# Mutating a minibinder against a Fur family regulator

The binder covers a largely helical surface near the N-terminus of a Fur family transcriptional regulator from Bacillales. Nonpolar side chains lie along these helices and the adjoining loops, with acidic and basic residues around them. The binder is a helical protein of 94 residues.

Target sequence: MNSNIIDTVIARIKERGGRVTVQRLAIINVLMRLNHPTAEEIYHFMRDDFPTLSFTTVYNTLKSLKELGVVHEHYQDERSRFEITEEAHHHFHCIKCDKLIDISPDKISLQVTPEVEEEFSPIESRVMLEGVCPACRAQNKGKP

Starting binder sequence: QFNFGYMIGLLEVILDPGVSKKEKKMAVRAGAKLFRGDPEAFRKFLKEFLGLPEKIIEEIMKRLLKAKSMKDLEKRMWRVVVDDFPEELKKRLQ

Co-folded model of the target and the binder:
């Protein structure tokens, strides 16, 4: 059981001037249970626990959580899917086009010695990779 | 599944004097659903996370397990959290 994510989200809502309501808590709990659900999937999952809850209320609550920066919306296949916003990201910087590309936290592992972890806890890591992005690399074949 | 962080948030809503009775009832219903789905996880939550005295845990569990319907469970959950043990629960939540 991992309660740290919900605690972190609650703190973020309060820090950004939002109110922690039962509907927001319940939606966050569903987002931890389902993989990138649509608003319809969230609504159907919640109906047994919240029988008077409307789809409009679910969607408006998701929208308000998005405005607070707590929830992220992906538009795909002509519908929106939602997830809890991740705080830490790594980046790739293309030295040719200067683009900054997000890298998922799980694609880079960083090892810190136990001595450093003990001395400097808590540690947060942000990695910046540099190189040539795929688009710029594809254009390289046209170079003299 | 029974998420301890979710249950903590629900208790904070129920025990907050600034929250409307309507919203507190919604939180109680959600907490009752968590209890009914996994009563032993709820017992573990009271013991391991909240650190309640064993006699209080047994009394809470006894009252909730006697519920004859979901509606009865909601009423019992309200009574336990709001009426009977509010100060003990507040103390454990900080």
């Amino acid at each position: 059981m991992n309660s740290n994510i919900i605690d972190t989200v609650i703190a973020r809502i309060k820090e950004r001037g939002g109110r922690v309501t039962v509907q927001r808590l319940a939606i966050i709990n569903v987002l931890m249970r389902l993989n990138h659900p649509t608003a319809e999937e969230i609504y159907h999952f919640m109906r047994d626990d919240f029988p008077t809850l409307s789809f409009t209320t679910v969607y408006n609550t998701l929208k308000s959580l998005k405005e607070l920066g707590v929830v992220h919306e992906h538009y795909q296949d002509e519908r929106s899917r939602f997830e809890i916003t991740e705080e830490a990201h790594h980046h790739f910087h293309c030295i040719k086009c200067d683009k900054l590309i997000d890298i998922s936290p799980d694609k880079i592992s960083l090892q810190v010695t136990p001595e450093v972890e003990e001395e400097f806890s808590p540690i947060e890591s942000r990695v910046m990779l540099e190189g040539v992005c795929p688009a710029c690399r594809a254009q390289n074949k046209g170079k003299p | 599944q029974f998420n301890f962080g979710y249950m903590i948030g629900l208790l904070e809503v129920i025990l907050d004097p600034g929250v409307s009775k309507k919203e507190k009832k919604m939180a109680v219903r959600a907490g009752a659903k968590l209890f009914r789905g996994d009563p032993e996880a709820f017992r573990k939550f009271l013991k391991e996370f909240l650190g309640l005295p064993e006699k209080i845990i047994e009394e809470i569990m006894k009252r909730l397990l006697k519920a004859k319907s979901m509606k009865d469970l909601e009423k019992r959950m309200w009574r336990v959290v709001v009426d009977d043990f509010p100060e003990e629960l507040k103390k454990r939540l900080q």

All structures and effects on binding described here come from computational prediction, not from measurement.

At the start, Tyr6 in the binder's first helix rests against target Leu25, Ala26 and Asn29. From the second helix, Glu23 meets target Thr21 and Val22, Met26 meets target Val22 and Phe50, and Lys33 lies against target Asp49. Each round is compared with the current lead, the best design up to that point.

## Round 1: p.Leu10Met + p.Glu23Tyr

With p.Leu10Met + p.Glu23Tyr, predicted binding is much weaker. In the starting design, binder Leu10 grazes target Val22 and Leu25, while Glu23 hydrogen-bonds to the Val22 backbone. The variant cannot be placed reliably on the target. Trading a carboxylate for a bulky ring may cost that hydrogen bond, but the two mutations' effects cannot be separated.

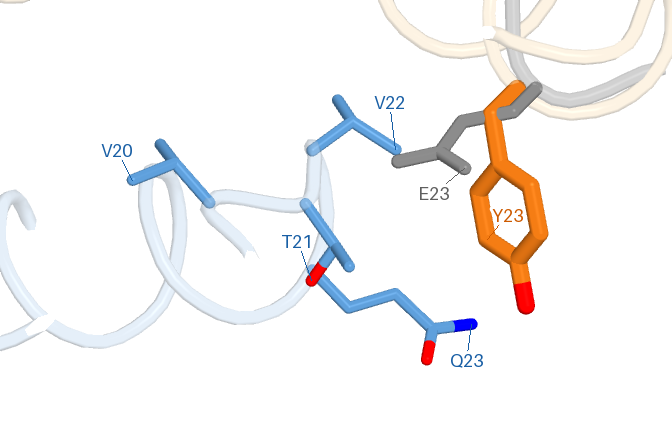
Binder p.Glu23Tyr is overlaid on the earlier pose, with the old side chain gray, the new one orange and target Val20, Thr21, Val22 and Gln23 blue. Each close-up shows one of several predicted models, with close polar atoms joined by dashes; the text goes by what most predictions agree on, which may be fewer bonds.

## Round 2: p.Ala27Gly

The mutation p.Ala27Gly is predicted to strengthen binding and is carried forward. Alanine and glycine both make only glancing contact with target Val22 from this spot in the second helix. Elsewhere, binder Leu10 now settles against Val22, and binder Val13 against target Val20. Glycine usually costs helix stability, but removing a methyl group here may let the surfaces fit more closely.

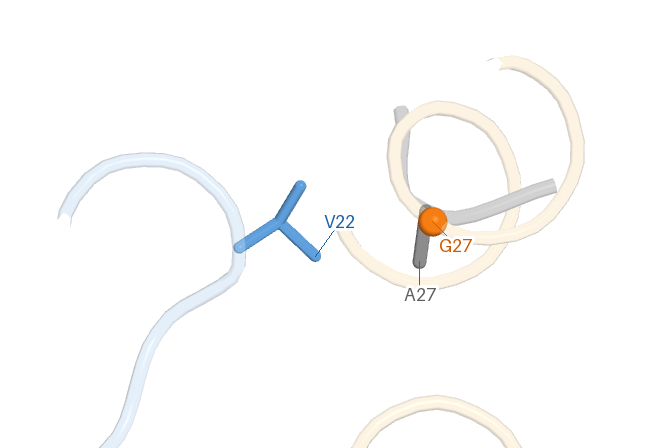
Binder p.Ala27Gly is shown beside target Val22.

## Round 3: p.Leu10Ile + p.Met26Arg

Predicted binding is far weaker after p.Leu10Ile + p.Met26Arg. In the current lead, binder Leu10 and Met26 both press on target Val22, and Met26 also reaches target Gln23 and Phe50. No dependable arrangement emerges for the variant. Arginine would put a charge in a mostly nonpolar patch, although isoleucine's branching close to the backbone could also spoil the fit.

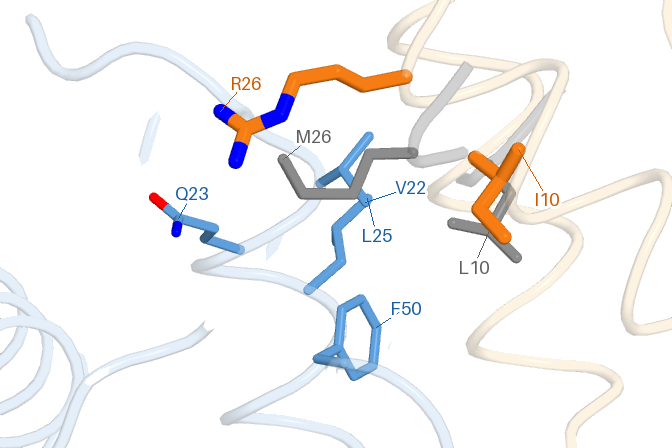
Binder p.Leu10Ile + p.Met26Arg appears with target Val22, Gln23, Leu25 and Phe50.

## Round 4: p.Asn3Leu

On its own, p.Asn3Leu is predicted to weaken binding greatly. Binder Asn3, in a loop, brushes target Asn2, Ser3, Ile6, Asn29 and Met32, whereas leucine holds no lasting contact. Binder Phe2 gains packing against Met32, but Lys33 loses its salt bridge to target Asp49. A small polar residue may help seat this end of the binder, even though its contacts are light.

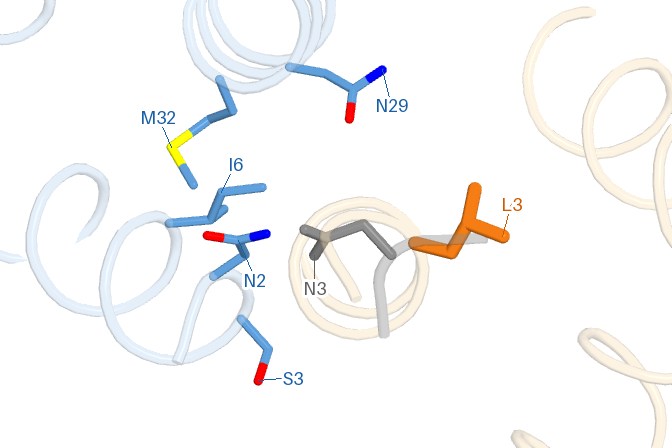
Target Asn2, Ser3, Ile6, Asn29 and Met32 are drawn around binder p.Asn3Leu.

## Round 5: p.Gly27Leu

Introducing p.Gly27Leu makes predicted binding much weaker. Binder Gly27 only just reaches target Val22, and with leucine the binder's placement becomes uncertain. Glycine thus fares best here, alanine next and leucine worst, which suggests that Val22 leaves little room for a side chain.

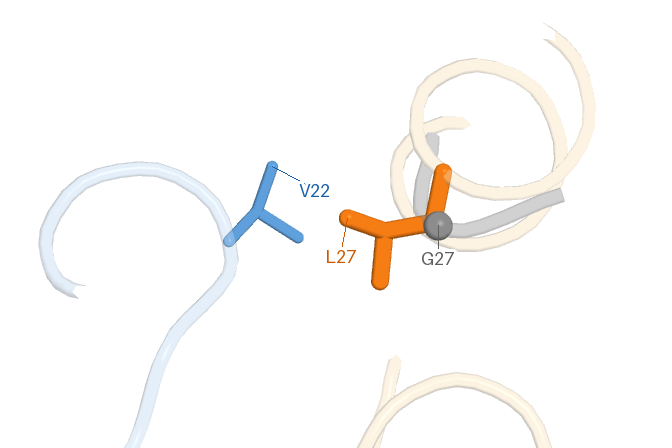
Binder p.Gly27Leu is shown with target Val22.

## Round 6: p.Glu12Lys + p.Glu23Asp

Together, p.Glu12Lys + p.Glu23Asp are predicted to weaken binding. Binder position 12, in the first helix, swaps a faint contact with target Lys14 for a salt bridge to target Asp7. Binder Asp23 pairs with target Arg19 but gives up glutamate's packing on target Thr21 and hydrogen bond to the Val22 backbone.

Binder Lys33 also gains a hydrogen bond to the backbone of target Asp49, and binder Phe49 meets target Ser3. The new contacts may not repay what the shorter aspartate loses, though either mutation could be responsible.

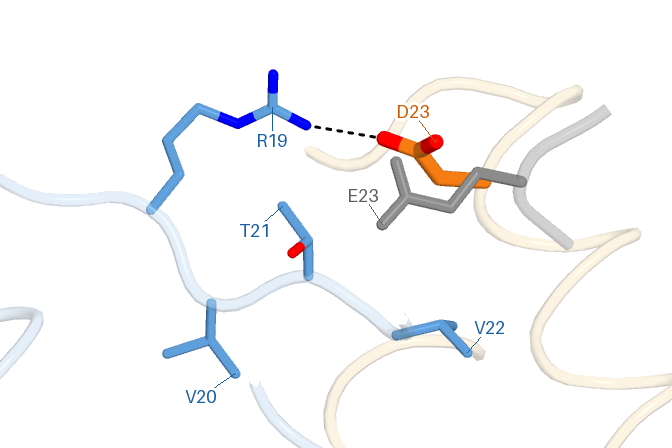
Binder p.Glu23Asp appears beside target Arg19, Val20, Thr21 and Val22.

## Round 7: p.Lys33Arg + p.Phe49Glu

Predicted binding is stronger with p.Lys33Arg + p.Phe49Glu, and both join p.Ala27Gly in the current lead. Binder Arg33 keeps lysine's packing and salt bridge with target Asp49 and adds a hydrogen bond to its backbone. Binder Ala30 now lies against target Phe50.

The binder's own position 49, in the third helix, has no consistent target contact before or after. It is tempting to credit arginine, but a paired change cannot establish that.

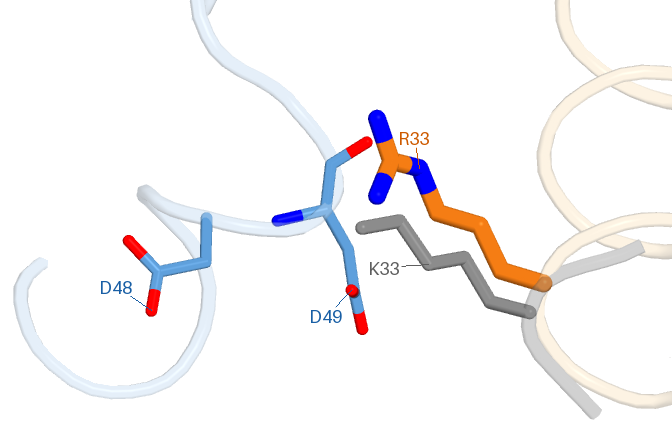
Binder p.Lys33Arg is drawn with target Asp48 and Asp49.

## Round 8: p.Arg33Lys

The reversal p.Arg33Lys leaves predicted binding about the same. Lysine retains the packing and salt bridge with target Asp49, while the backbone hydrogen bond and binder Ala30's contact with target Phe50 disappear. Because this variant still carries binder Glu49, the previous gain may owe more to p.Phe49Glu, for reasons the contacts do not reveal. The current lead keeps arginine.

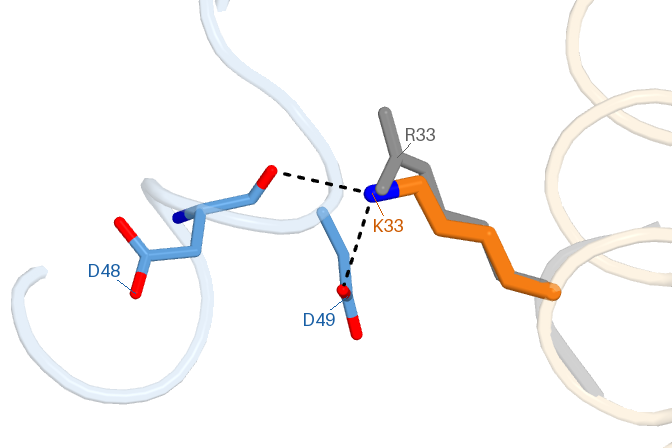
Target Asp48 and Asp49 are shown beside binder p.Arg33Lys.

## Round 9: p.Arg33Ala

With p.Arg33Ala, predicted binding is essentially unchanged. Alanine still touches target Asp49, but without the salt bridge or hydrogen bond. Binder Arg29 now bonds to that residue's backbone, and binder Val13 gains contact with target Val22. A positive charge at position 33 seems dispensable, perhaps because other contacts compensate.

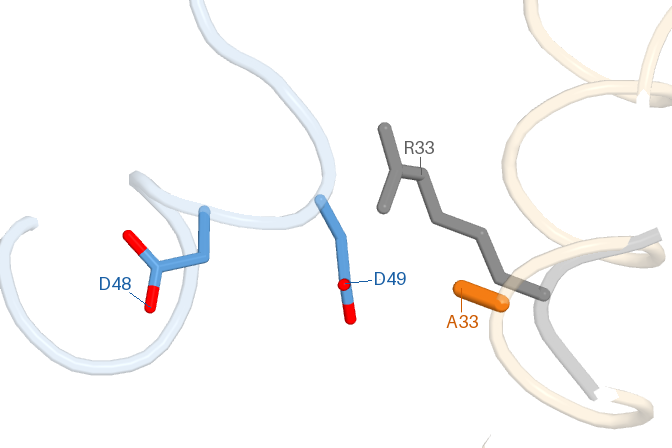
Binder p.Arg33Ala appears with target Asp48 and Asp49.

## Round 10: p.Gly5Trp

The mutation p.Gly5Trp is predicted to weaken binding. Binder Gly5, in the first helix, skims target Ser3, Ile6, Asp7 and Ile10, while tryptophan lies against target Asn4, Ile6 and Asp7. Fuller contact need not mean a better fit: the large ring may hinder the seating of the rest of the helix.

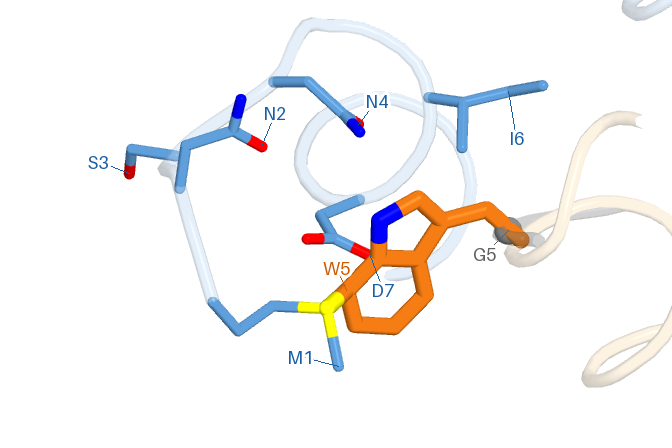
Binder p.Gly5Trp is shown with target Met1, Asn2, Ser3, Asn4, Ile6 and Asp7.

## Round 11: p.Gly9Tyr

Predicted binding holds roughly steady with p.Gly9Tyr, which is not kept. Binder Gly9, a helical turn beyond Gly5, lightly touches target Ile10 and Leu25. Tyrosine rests against both, reaches target Ile6 and Asp7, and hydrogen-bonds to Asp7. However, binder Ala30 leaves target Phe50, and Arg33 loses its bond to the target Asp49 backbone. Gains and losses may cancel.

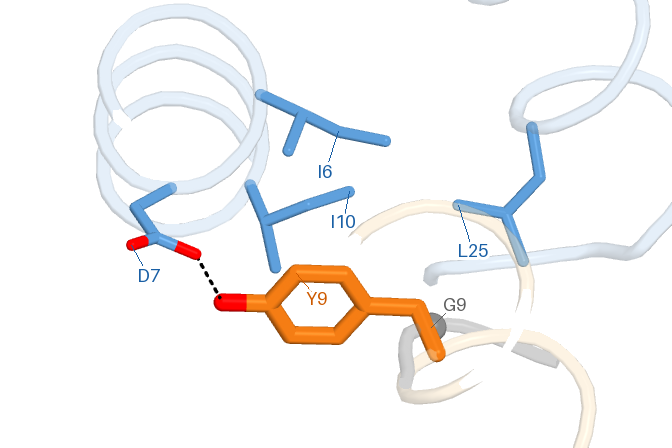
Target Ile6, Asp7, Ile10 and Leu25 are drawn around binder p.Gly9Tyr.

## Round 12: p.Glu23His + p.Met26Val

Combining p.Glu23His + p.Met26Val makes predicted binding far weaker. In the current lead, these binder positions cover target Thr21, Val22, Gln23 and Phe50, but the variant's complex is too uncertain to interpret. Histidine may fail to reproduce glutamate's backbone hydrogen bond, and valine is shorter than methionine and less suited to a helix. Either change could matter.

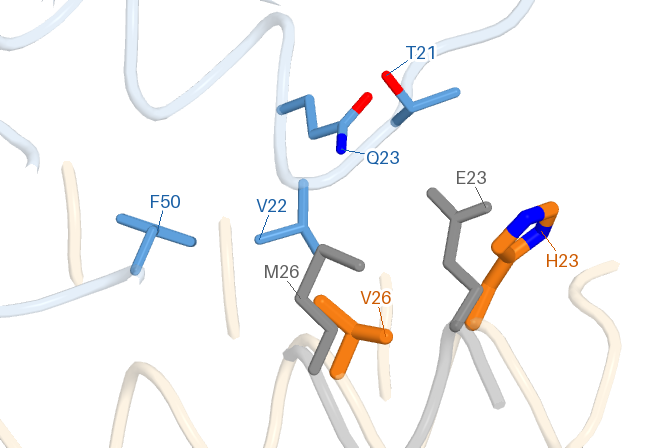
Binder p.Glu23His + p.Met26Val appears with target Thr21, Val22, Gln23 and Phe50.

## Round 13: p.Val19Ala

Little changes in predicted binding with p.Val19Ala, and valine stays. Neither side chain in this binder loop maintains contact with the target, which probably explains the tolerance. Binder Ala30 again loses contact with target Phe50 at no evident cost.

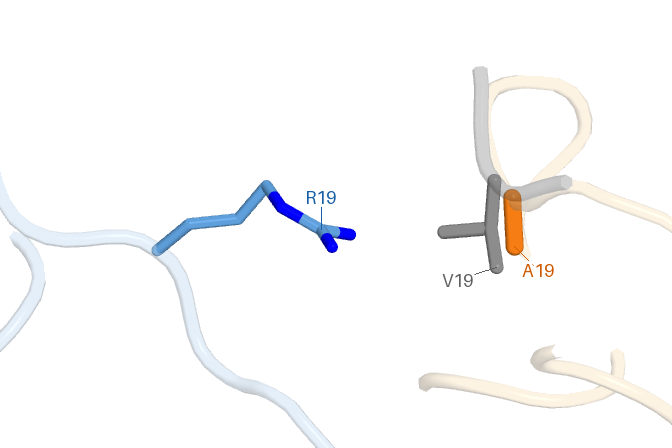
Binder p.Val19Ala is shown with target Arg19.

## Round 14: p.Gly9Trp

With p.Gly9Trp, predicted binding is weaker. Tryptophan turns glycine's light contact with target Ile10 and Leu25 into packing and hydrogen-bonds to target Asp7. Binder Val13 gains target Val22, and Arg29 bonds to the backbones of target Asp48 and Asp49.

The binder loses the same Ala30 and Arg33 contacts as with tyrosine, and its Leu10 also comes away from Val22. The larger ring may shift the binder more than the interface can absorb.

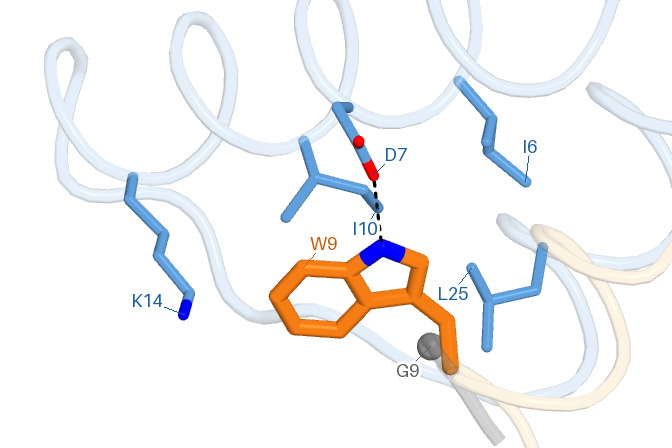
Binder p.Gly9Trp is drawn beside target Ile6, Asp7, Ile10, Lys14 and Leu25.

## Round 15: p.Tyr6Gln + p.Met26Arg

The pair p.Tyr6Gln + p.Met26Arg is predicted to weaken binding sharply. Beforehand, binder Tyr6 covers target Leu25, Ala26 and Asn29, and Met26 covers target Val22, Gln23 and Phe50. Afterward, no trustworthy binding position is found. Both mutations plausibly remove nonpolar packing. Arg26 is shared with round 3, which makes it suspect, but it is not tested alone.

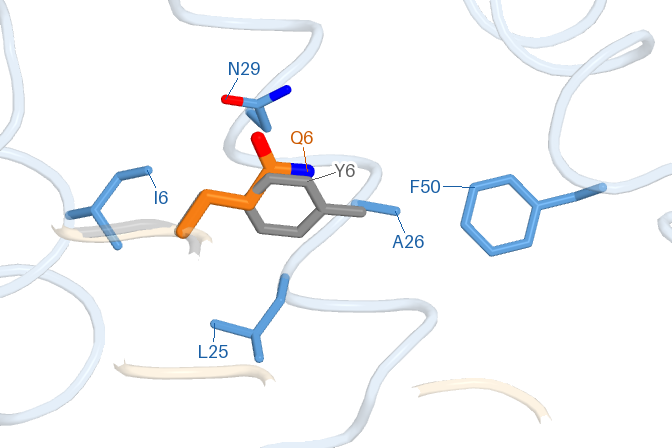
Binder p.Tyr6Gln is overlaid on the earlier pose with target Ile6, Leu25, Ala26, Asn29 and Phe50.

## Round 16: p.Ile8Lys

The mutation p.Ile8Lys is predicted to strengthen binding and enters the current lead. Binder Ile8, in the first helix, has no persistent target contact, whereas lysine just reaches target Asp7. Binder Arg33 loses its hydrogen bond to the target Asp49 backbone. Attraction between lysine and the acidic Asp7 is a reasonable explanation for the gain, although no salt bridge appears.

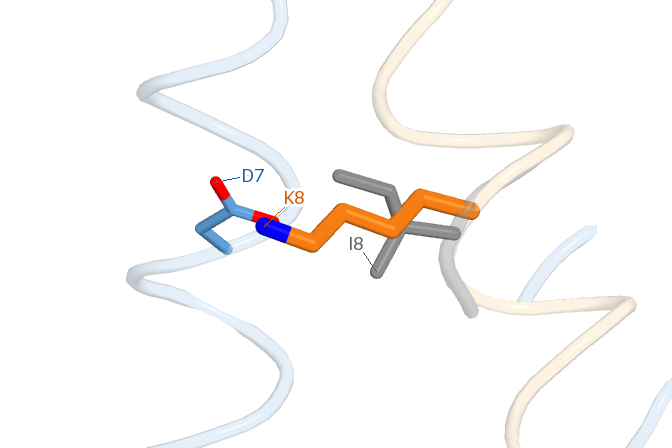
Binder p.Ile8Lys is shown beside target Asp7.

## Round 17: p.Val13Ile

Predicted binding is about the same after p.Val13Ile, so valine is retained. From the binder's first helix, Val13 rests on target Val20. Isoleucine extends this to target Thr21 and Val22, and binder Leu10 gains target Leu25. The extra carbon seems to fit, but the added contacts bring no clear benefit.

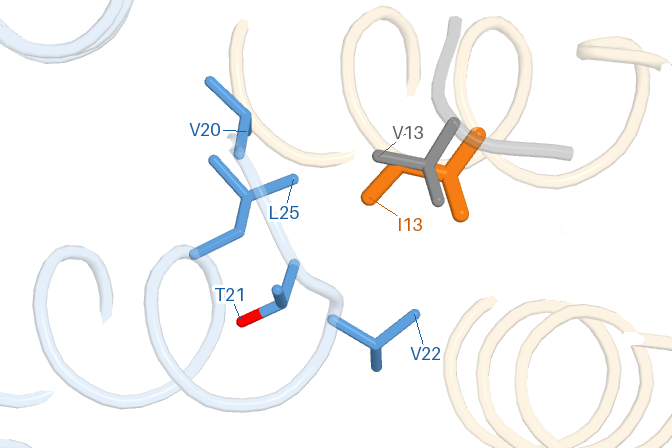
Binder p.Val13Ile appears with target Val20, Thr21, Val22 and Leu25.

## The final design: p.Ile8Lys + p.Ala27Gly + p.Lys33Arg + p.Phe49Glu

The design from round 16 is the best overall. Its predicted binding is far stronger than that of the starting binder, and its interface is modelled with confidence.

Final binder sequence: QFNFGYMKGLLEVILDPGVSKKEKKMGVRAGARLFRGDPEAFRKFLKEELGLPEKIIEEIMKRLLKAKSMKDLEKRMWRVVVDDFPEELKKRLQ

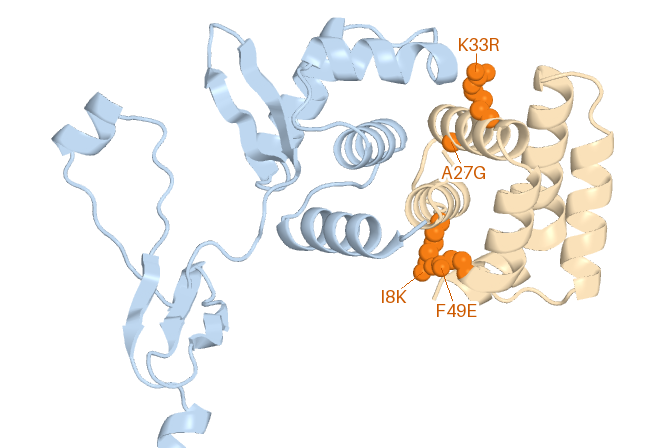
The whole final complex shows the target in pale blue and the binder in pale orange, with side chains that differ from the start as orange spheres.

## What this target wants from a binder

The predictions favor a close, largely nonpolar fit around target Val22. Binder Leu10 and Met26 lie against it, while Glu23 hydrogen-bonds to its backbone. Aromatic Tyr6 covers target Leu25, Ala26 and Asn29, valine or isoleucine at binder position 13 meets target Val20, and Met26 and Ala30 reach target Phe50. Every replacement of binder Tyr6, Leu10, Glu23 or Met26 accompanies weaker predicted binding, though always in a pair of mutations, so their individual importance remains inferred.

Toward the edges, the predictions favor polar Asn3 and a lysine at binder position 8, near target Asp7. Binder Arg29 rests on target Pro51, and Arg33 engages target Asp48 and Asp49, although lysine or alanine at position 33 serves about as well. Glutamate appears preferable to phenylalanine at binder position 49, despite lying near the like charge of target Asp7.

Bulk is best avoided where the binder approaches closely. The predictions favor glycine at binder position 27 and disfavor tryptophan at 5 or 9, though tyrosine is tolerated at 9. They also caution against leucine at position 3, and against seeking new salt bridges or extra packing at the expense of the fit around target Val22.